# Design review: a minibinder against UbiE

The target was the ubiquinone biosynthesis methyltransferase UbiE from Actinomycetes.

Target sequence: MSETNEKAAQDPEVVLGELWQRNYDPTTRQIIEELPIRPHWRCLDVGAGLGSMSYWMAERVPQGSVLAVDTETRHLSGRGFSNLTVRQLDVTEADFEEESFDLILLRSVLAHLGDPEKVLEKAVEWLSPGGWVVAEDFYFLPSEDGPSALNRKVVDAYTGAAAQSGMDMRLGRRLPAMLARTGLDDVETRLRPLGPGQGDRENELMRRRMELQGHPLVENGLLTAEEIAEFNAGLDDPRSRDVTTLLFSVQGRRTT

Starting binder sequence: SELRRRFKAEFNKIKDPAERLKFTFFYDRLKAYVEGTGAKLTPKEIVKKAVKEFRTAKHLPRR

Computed backbone of the complex, before any changes:
Amino acid sequence: MSETNEKAAQDPEVVLGELWQRNYDPTTRQIIEELPIRPHWRCLDVGAGLGSMSYWMAERVPQGSVLAVDTETRHLSGRGFSNLTVRQLDVTEADFEEESFDLILLRSVLAHLGDPEKVLEKAVEWLSPGGWVVAEDFYFLPSEDGPSALNRKVVDAYTGAAAQSGMDMRLGRRLPAMLARTGLDDVETRLRPLGPGQGDRENELMRRRMELQGHPLVENGLLTAEEIAEFNAGLDDPRSRDVTTLLFSVQGRRTT
Amino acid sequence: SELRRRFKAEFNKIKDPAERLKFTFFYDRLKAYVEGTGAKLTPKEIVKKAVKEFRTAKHLPRR
Repeated sequence: MSETNEKAAQDPEVVLGELWQRNYDPTTRQIIEELPIRPHWRCLDVGAGLGSMSYWMAERVPQGSVLAVDTETRHLSGRGFSNLTVRQLDVTEADFEEESFDLILLRSVLAHLGDPEKVLEKAVEWLSPGGWVVAEDFYFLPSEDGPSALNRKVVDAYTGAAAQSGMDMRLGRRLPAMLARTGLDDVETRLRPLGPGQGDRENELMRRRMELQGHPLVENGLLTAEEIAEFNAGLDDPRSRDVTTLLFSVQGRRTT
Repeated sequence: SELRRRFKAEFNKIKDPAERLKFTFFYDRLKAYVEGTGAKLTPKEIVKKAVKEFRTAKHLPRR
């Protein structure tokens, strides 16, 4: 157990996932706390990752339940919560019972799907009347008018790699309309600016991402090691501040 | 080193720049895992496993 946990902690996926959670969990928690959440709610955490939001929700709904689902669950466990269940599954193939959840969280999931609207339609069917969807995804700004040539180059190289994997780097902006089109009501949108200088946790995540995932960009001639080092050194310089991404956090309620 | 030579041999067989980048991500993730955990894989086994993961994956590894 201890040796397995040490190996997991050294895995770049876990290192970056923990930093990712630390950076974004406060936003997600604030949104959920503003909902009329009750101790008996049944929650679905789609794309639960390392599980931090599932663990938090399990504490928040002690008479309810949390179902944490992800295609990769090797770093995801029940953590001793009697009301938390972990299942390895692909949400596009899921067949949950209608009206079985009061809250469905889709954090950084829809951008990776070929048909995100179809999954949202299914999520609405899985909600009880009065239940909520919370969806969060990113909108990466076009970089051509950014204030730093180096930042533009680094961000373009990294986002280009993500886009080649099929990730929709611009889905976040479409979330409000997507939720409304599924028939959800009370749709509300919150935006959080991200990028160099947009917070210590944002900077740390970007720095570690370049340290742990920058080498493929160098090996493929997209950046030099010197460019990565210069980018990372500049993250703490207020003159290098930039907004490269918006986090869209969008909630909607099933009224009928 | 033997690991780098074997990596470059497979890298050079891939002509599409996007696929080369994808392969390099899988290789780097596996290499970092082995180095960080002390898993006992030879250079040949590391590169062979990276090729297999690259050819079967539809997307880059999730973060």

Nothing was tested at the bench; all structures and effects on binding are a model's predictions.

## 1. Phe7→Gln

The Phe7→Gln mutant was predicted to bind less strongly than the starting design, which remained the template for further mutations. Phe7, in the binder's first helix, had rested against the target's Glu219, and the mutant could not be placed reliably on the target. An aromatic ring can cover the nonpolar stem of a glutamate, a job that polar, flexible glutamine probably did less well.

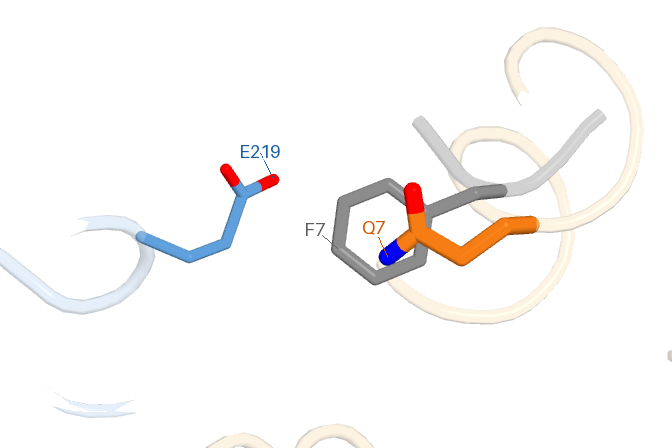
Phe7→Gln beside the target's Glu219, with the old side chain in gray, the new one in orange and the target in blue. The close-ups each come from a single predicted structure, whose polar contacts are dashed; the text goes by what most predictions agree on, which may be fewer bonds.

## 2. Ala18→His/Thr37→Asp

Per the model, Ala18→His/Thr37→Asp probably impaired recognition of the target severely, and neither mutation was kept. At opposite ends of the binder's second helix, Ala18 had touched the target's Gln164 and Thr37 its Lys7. No dependable complex emerged for the mutant. Histidine added bulk and aspartate added a charge that might have suited the lysine, but the contacts did not reveal which caused the loss.

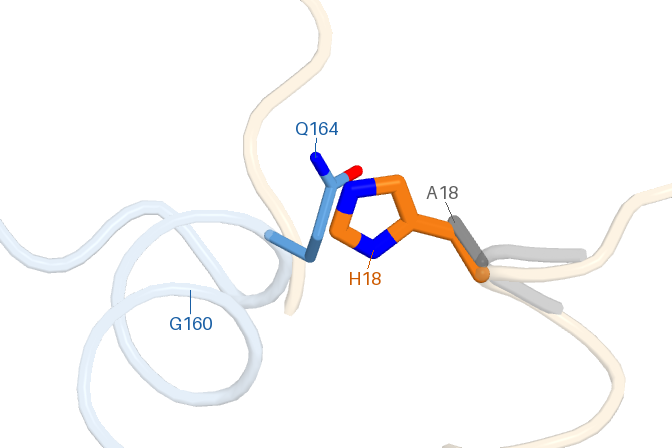
Ala18→His near the target's Gly160 and Gln164, with the mutant laid onto the earlier design's pose.

## 3. Asp28→Ala/Arg63→Ile

The model indicated that Asp28→Ala/Arg63→Ile strengthened the interface, and this mutant became the template. In the second helix, Asp28 had hydrogen-bonded to the target's His215 and touched its Pro216; alanine kept only the proline contact. At the binder's C-terminus, Arg63 had merely grazed the target, whereas isoleucine settled against target residues Tyr158, Ala161, Ala162 and Gln213. The binder's Tyr33 also gained a contact with the target's Asp11.

A branched hydrocarbon plausibly suited the tyrosine and alanines better than a charged arginine did, although neither mutation was tested alone.

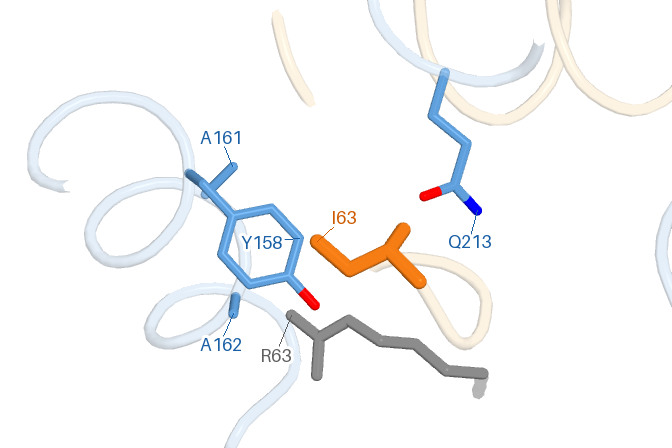
Arg63→Ile among the target's Tyr158, Ala161, Ala162 and Gln213, with the old binder laid onto the new pose.

## 4. Thr37→Ile

In the prediction, the Thr37→Ile mutant seemed to bind about as strongly as the template, so threonine stayed. In that template, Thr37 had only skimmed the target's Lys7, Gln10 and Asp11. Isoleucine made fuller contact with the lysine and aspartate, but extra hydrocarbon against such charged neighbours apparently offered little.

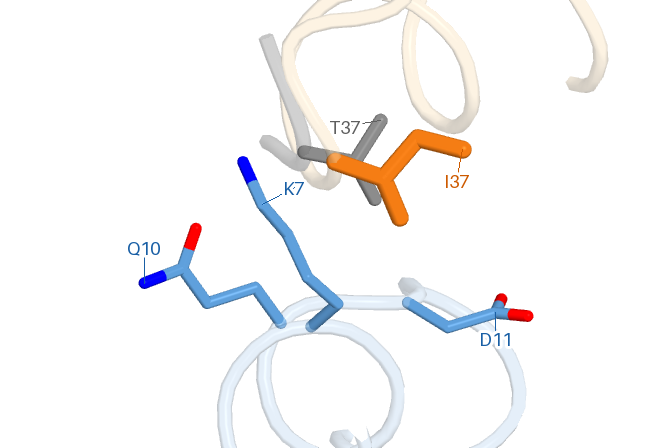
Thr37→Ile beside the target's Lys7, Gln10 and Asp11.

## 5. Arg4→His/Leu21→Ala

According to the model, Arg4→His/Leu21→Ala probably did great harm to recognition, and the pair was dropped. Arg4, in the first helix, had formed a salt bridge with the target's Glu219. Leu21, in the second, had nestled among target residues Ala161, Pro216, Asn220 and Leu222, with a backbone hydrogen bond to Asn220.

The mutant had no trustworthy bound arrangement. Histidine, shorter and mostly neutral, would struggle to keep the salt bridge, and alanine would leave much of the leucine's space empty. Either or both could have mattered.

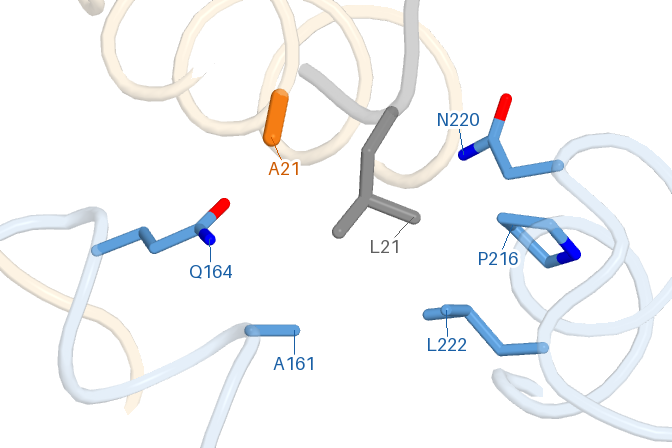
Leu21→Ala among the target's Ala161, Gln164, Pro216, Asn220 and Leu222.

## 6. Leu60→Met

Leu60→Met strengthened the modelled interface and was carried into the template. In the binder's C-terminal loop, both side chains lay against the target's Ala161, Gln164 and Ser165, so the contacts alone did not explain the gain. The longer, unbranched methionine may have fitted that surface more comfortably.

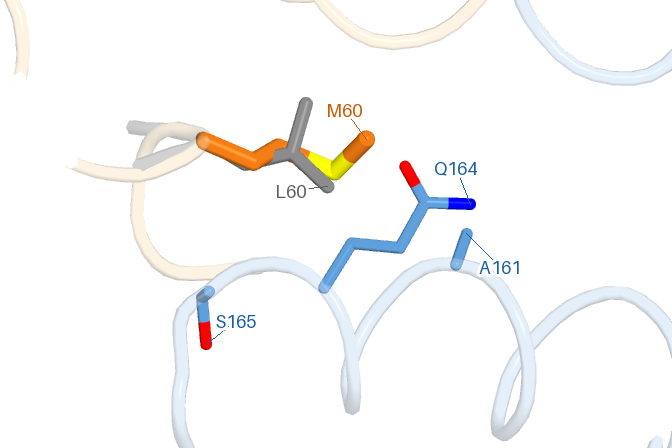
Leu60→Met against the target's Ala161, Gln164 and Ser165.

## 7. Ala18→Leu

The Ala18→Leu mutant appeared to match the template in predicted binding and was not adopted. Ala18 had by then only brushed the target's Gln164. Leucine reached it properly, but the binder's Met60 lost its contact with the target's Ser165, and the two effects may have cancelled. Position 18 evidently had room for at least one larger side chain.

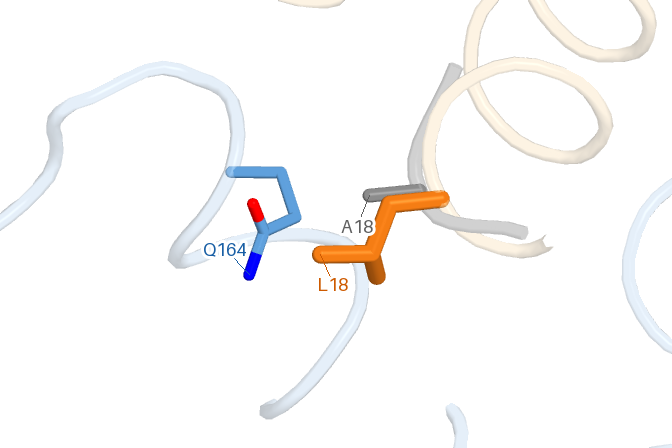
Ala18→Leu next to the target's Gln164.

## 8. Phe7→His/Leu21→His

Per the model, Phe7→His/Leu21→His probably impaired recognition by a wide margin, leaving the template unchanged. Phe7 had covered the target's Glu219, and Leu21 had occupied the patch formed by its Ala161, Pro216, Asn220 and Leu222. The mutant's position on the target was too uncertain to assign contacts. Polar imidazole rings were likely poor substitutes for these hydrophobic side chains, though their separate effects were unresolved.

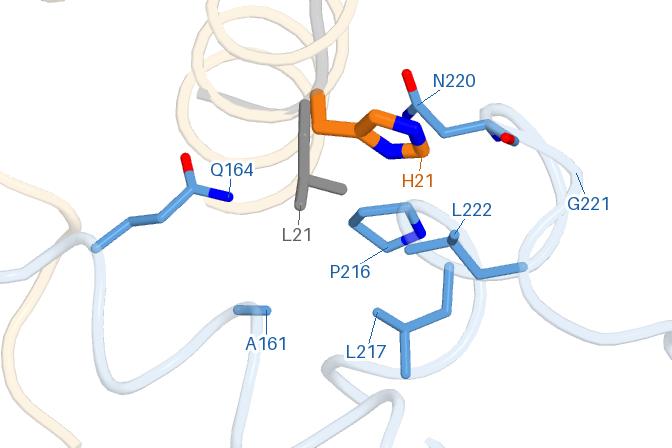
Leu21→His near the target's Ala161, Pro216, Asn220 and Leu222, with the mutant laid onto the earlier design's pose.

## 9. Phe11→Leu

The model indicated that Phe11→Leu weakened the interface, so phenylalanine was retained. From the first helix, Phe11 had spanned the target's Glu219 and Asn220, while leucine reached only the glutamate. Hydrophobic character alone therefore seemed insufficient, and the breadth of a ring was probably needed to cover both residues.

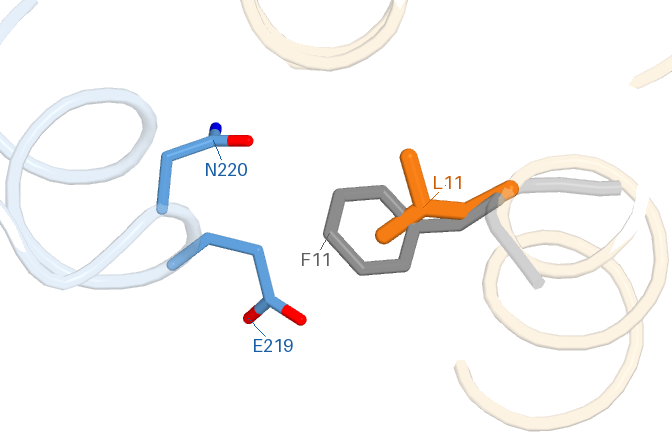
Phe11→Leu beside the target's Glu219 and Asn220.

## 10. Thr24→Ser/Met60→Trp

The Thr24→Ser/Met60→Trp mutant was predicted to bind more strongly than the template and replaced it. In the second helix, serine preserved threonine's hydrogen bond to the target's Asn220 and its contact with Pro216, but no longer touched Glu219. In the loop, tryptophan lay against the target's Gln164 and Ser165, giving up methionine's contact with Ala161.

Neighbouring loop contacts also changed. The binder's Arg62 gained a backbone hydrogen bond to target Gln213 and left target His112, its His59 left target Ser165, and its Ile63 lost a backbone hydrogen bond to target Arg209. A broad indole may have covered the polar surface well, but the gain could not be assigned to either mutation.

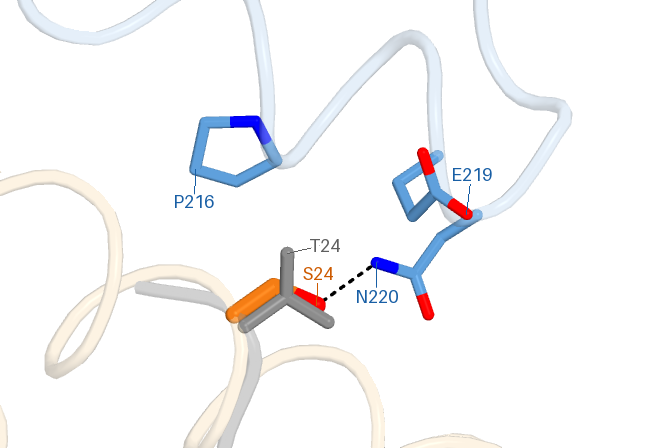
Thr24→Ser beside the target's Pro216, Glu219 and Asn220.

## 11. Trp60→Tyr/Arg62→Asn

By the model's estimate, Trp60→Tyr/Arg62→Asn probably impaired recognition, and the template stood. Tyrosine kept the contacts with the target's Gln164 and Ser165 and added a hydrogen bond to Gln164, which also gained a backbone hydrogen bond with the binder's Ala18. Asn62 lost arginine's backbone hydrogen bond to the target's Gln213 and scarcely reached that residue or Glu13. That loss may have contributed, but this mutant could not separate the two mutations.

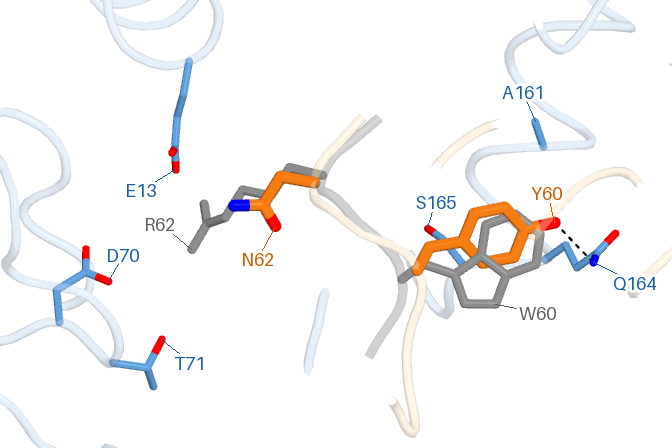
Trp60→Tyr/Arg62→Asn with the target's Glu13, Asp70, Thr71, Ala161, Gln164 and Ser165.

## 12. Trp60→Tyr

On its own, Trp60→Tyr weakened the modelled interface, so tryptophan stayed. The same new hydrogen bonds to the target's Gln164 appeared, while the binder's Ile63 lost contact with the target's Ala162. Tyrosine was thus unfavourable even with Arg62 present. Hydrogen bonds at a protein surface compete with water, and these probably did not make up for the smaller ring and altered loop packing.

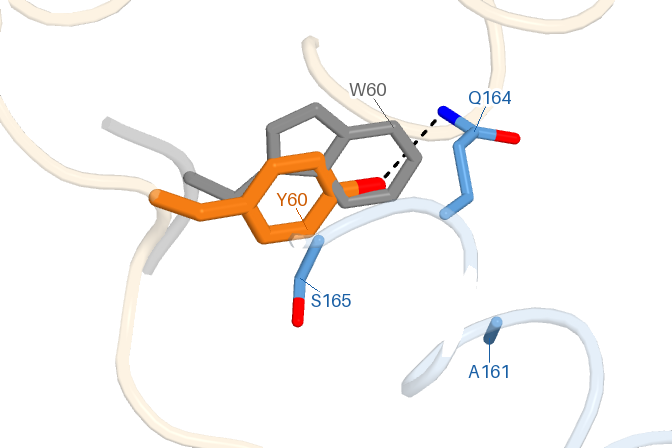
Trp60→Tyr beside the target's Ala161, Gln164 and Ser165.

## 13. Phe11→Trp

The Phe11→Trp mutant seemed, as computed, to bind about as strongly as the template and was not carried forward. Tryptophan touched and hydrogen-bonded to the target's Asn220 but gave up phenylalanine's contact with Glu219. The binder's Leu21 also lost its backbone hydrogen bond to Asn220. The larger ring apparently exchanged one set of interactions for another of similar worth.

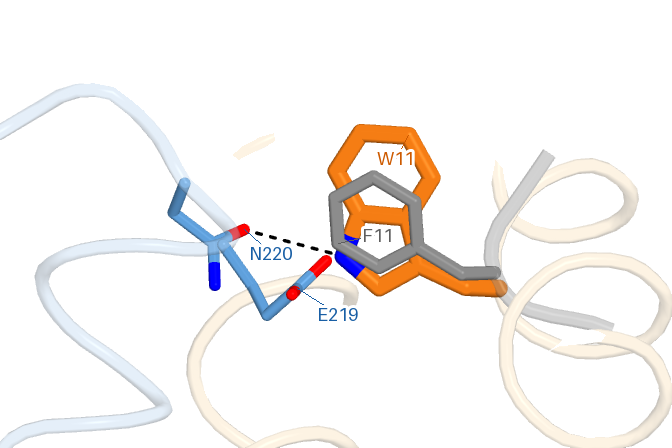
Phe11→Trp beside the target's Glu219 and Asn220.

## 14. Arg20→Gly/Tyr33→Phe

Per the model, Arg20→Gly/Tyr33→Phe probably impaired recognition sharply, and both second-helix mutations were discarded. Arg20 had made only glancing contact with the target's Asn220, while Tyr33 had leaned on its Asp11 and Pro12. No reliable complex was obtained for the mutant. Glycine may have destabilised the helix, or the tyrosine hydroxyl may have mattered beside the aspartate; neither possibility was isolated.

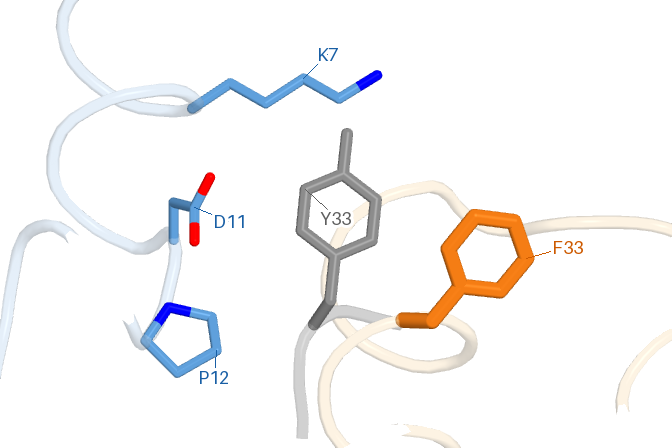
Tyr33→Phe near the target's Lys7, Asp11 and Pro12, with the mutant laid onto the earlier design's pose.

## 15. Leu21→Gln

The model indicated that Leu21→Gln weakened the interface, and leucine was kept. Glutamine maintained the contacts with the target's Ala161 and Asn220, including the backbone hydrogen bond, but lost those with Pro216 and Leu222. This suggested a need for nonpolar bulk at position 21, consistent with the double mutants that placed alanine or histidine there.

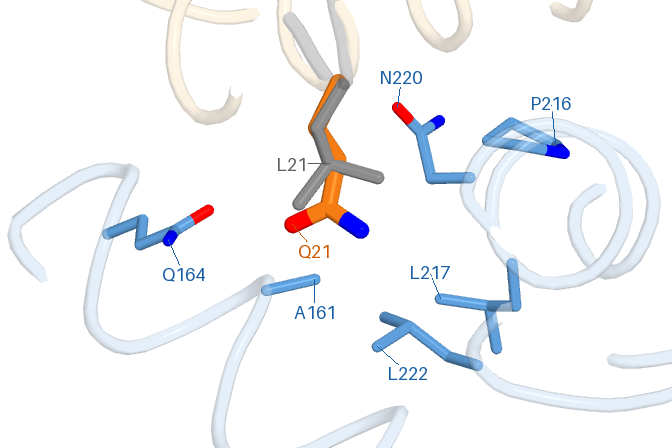
Leu21→Gln among the target's Ala161, Gln164, Pro216, Leu217, Asn220 and Leu222.

## The final design and the target's preferences

The best design was mutant 10, carrying Thr24→Ser/Asp28→Ala/Leu60→Trp/Arg63→Ile relative to the start. It ranked far above the starting design in the predictions, and its interface was modelled with confidence.

Final binder sequence: SELRRRFKAEFNKIKDPAERLKFSFFYARLKAYVEGTGAKLTPKEIVKKAVKEFRTAKHWPRI

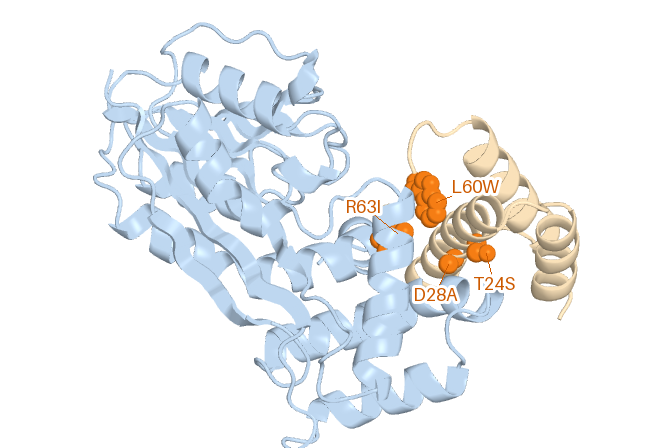
The final complex, with the target in pale blue, the binder in pale orange and side chains that differ from the start as orange spheres.

The predictions favoured a binder centred on the target's Pro216, Glu219 and Asn220. In the first helix, this meant phenylalanine at position 7 and an aromatic ring at 11, with the positive Arg4 and Lys8 pairing with target Glu219, although neither salt bridge was tested alone. The second helix supplied nonpolar Leu21 and Phe25, a small hydroxyl side chain at 24 to bond with target Asn220, and alanine at 28 against target Pro216. In the loop, the favoured design placed tryptophan at 60 over the target's Gln164 and Ser165, and isoleucine at 63 against its Tyr158, Ala161 and Ala162.

The predictions argued against polar replacements at binder positions 7 and 21, leucine at 11 and tyrosine at 60. Ala18→His/Thr37→Asp, Arg4→His/Leu21→Ala and Arg20→Gly/Tyr33→Phe were strongly disfavoured as pairs. Larger hydrophobic residues at 18 or 37 brought no clear benefit, and neither did new hydrogen bonds that came at the cost of existing packing.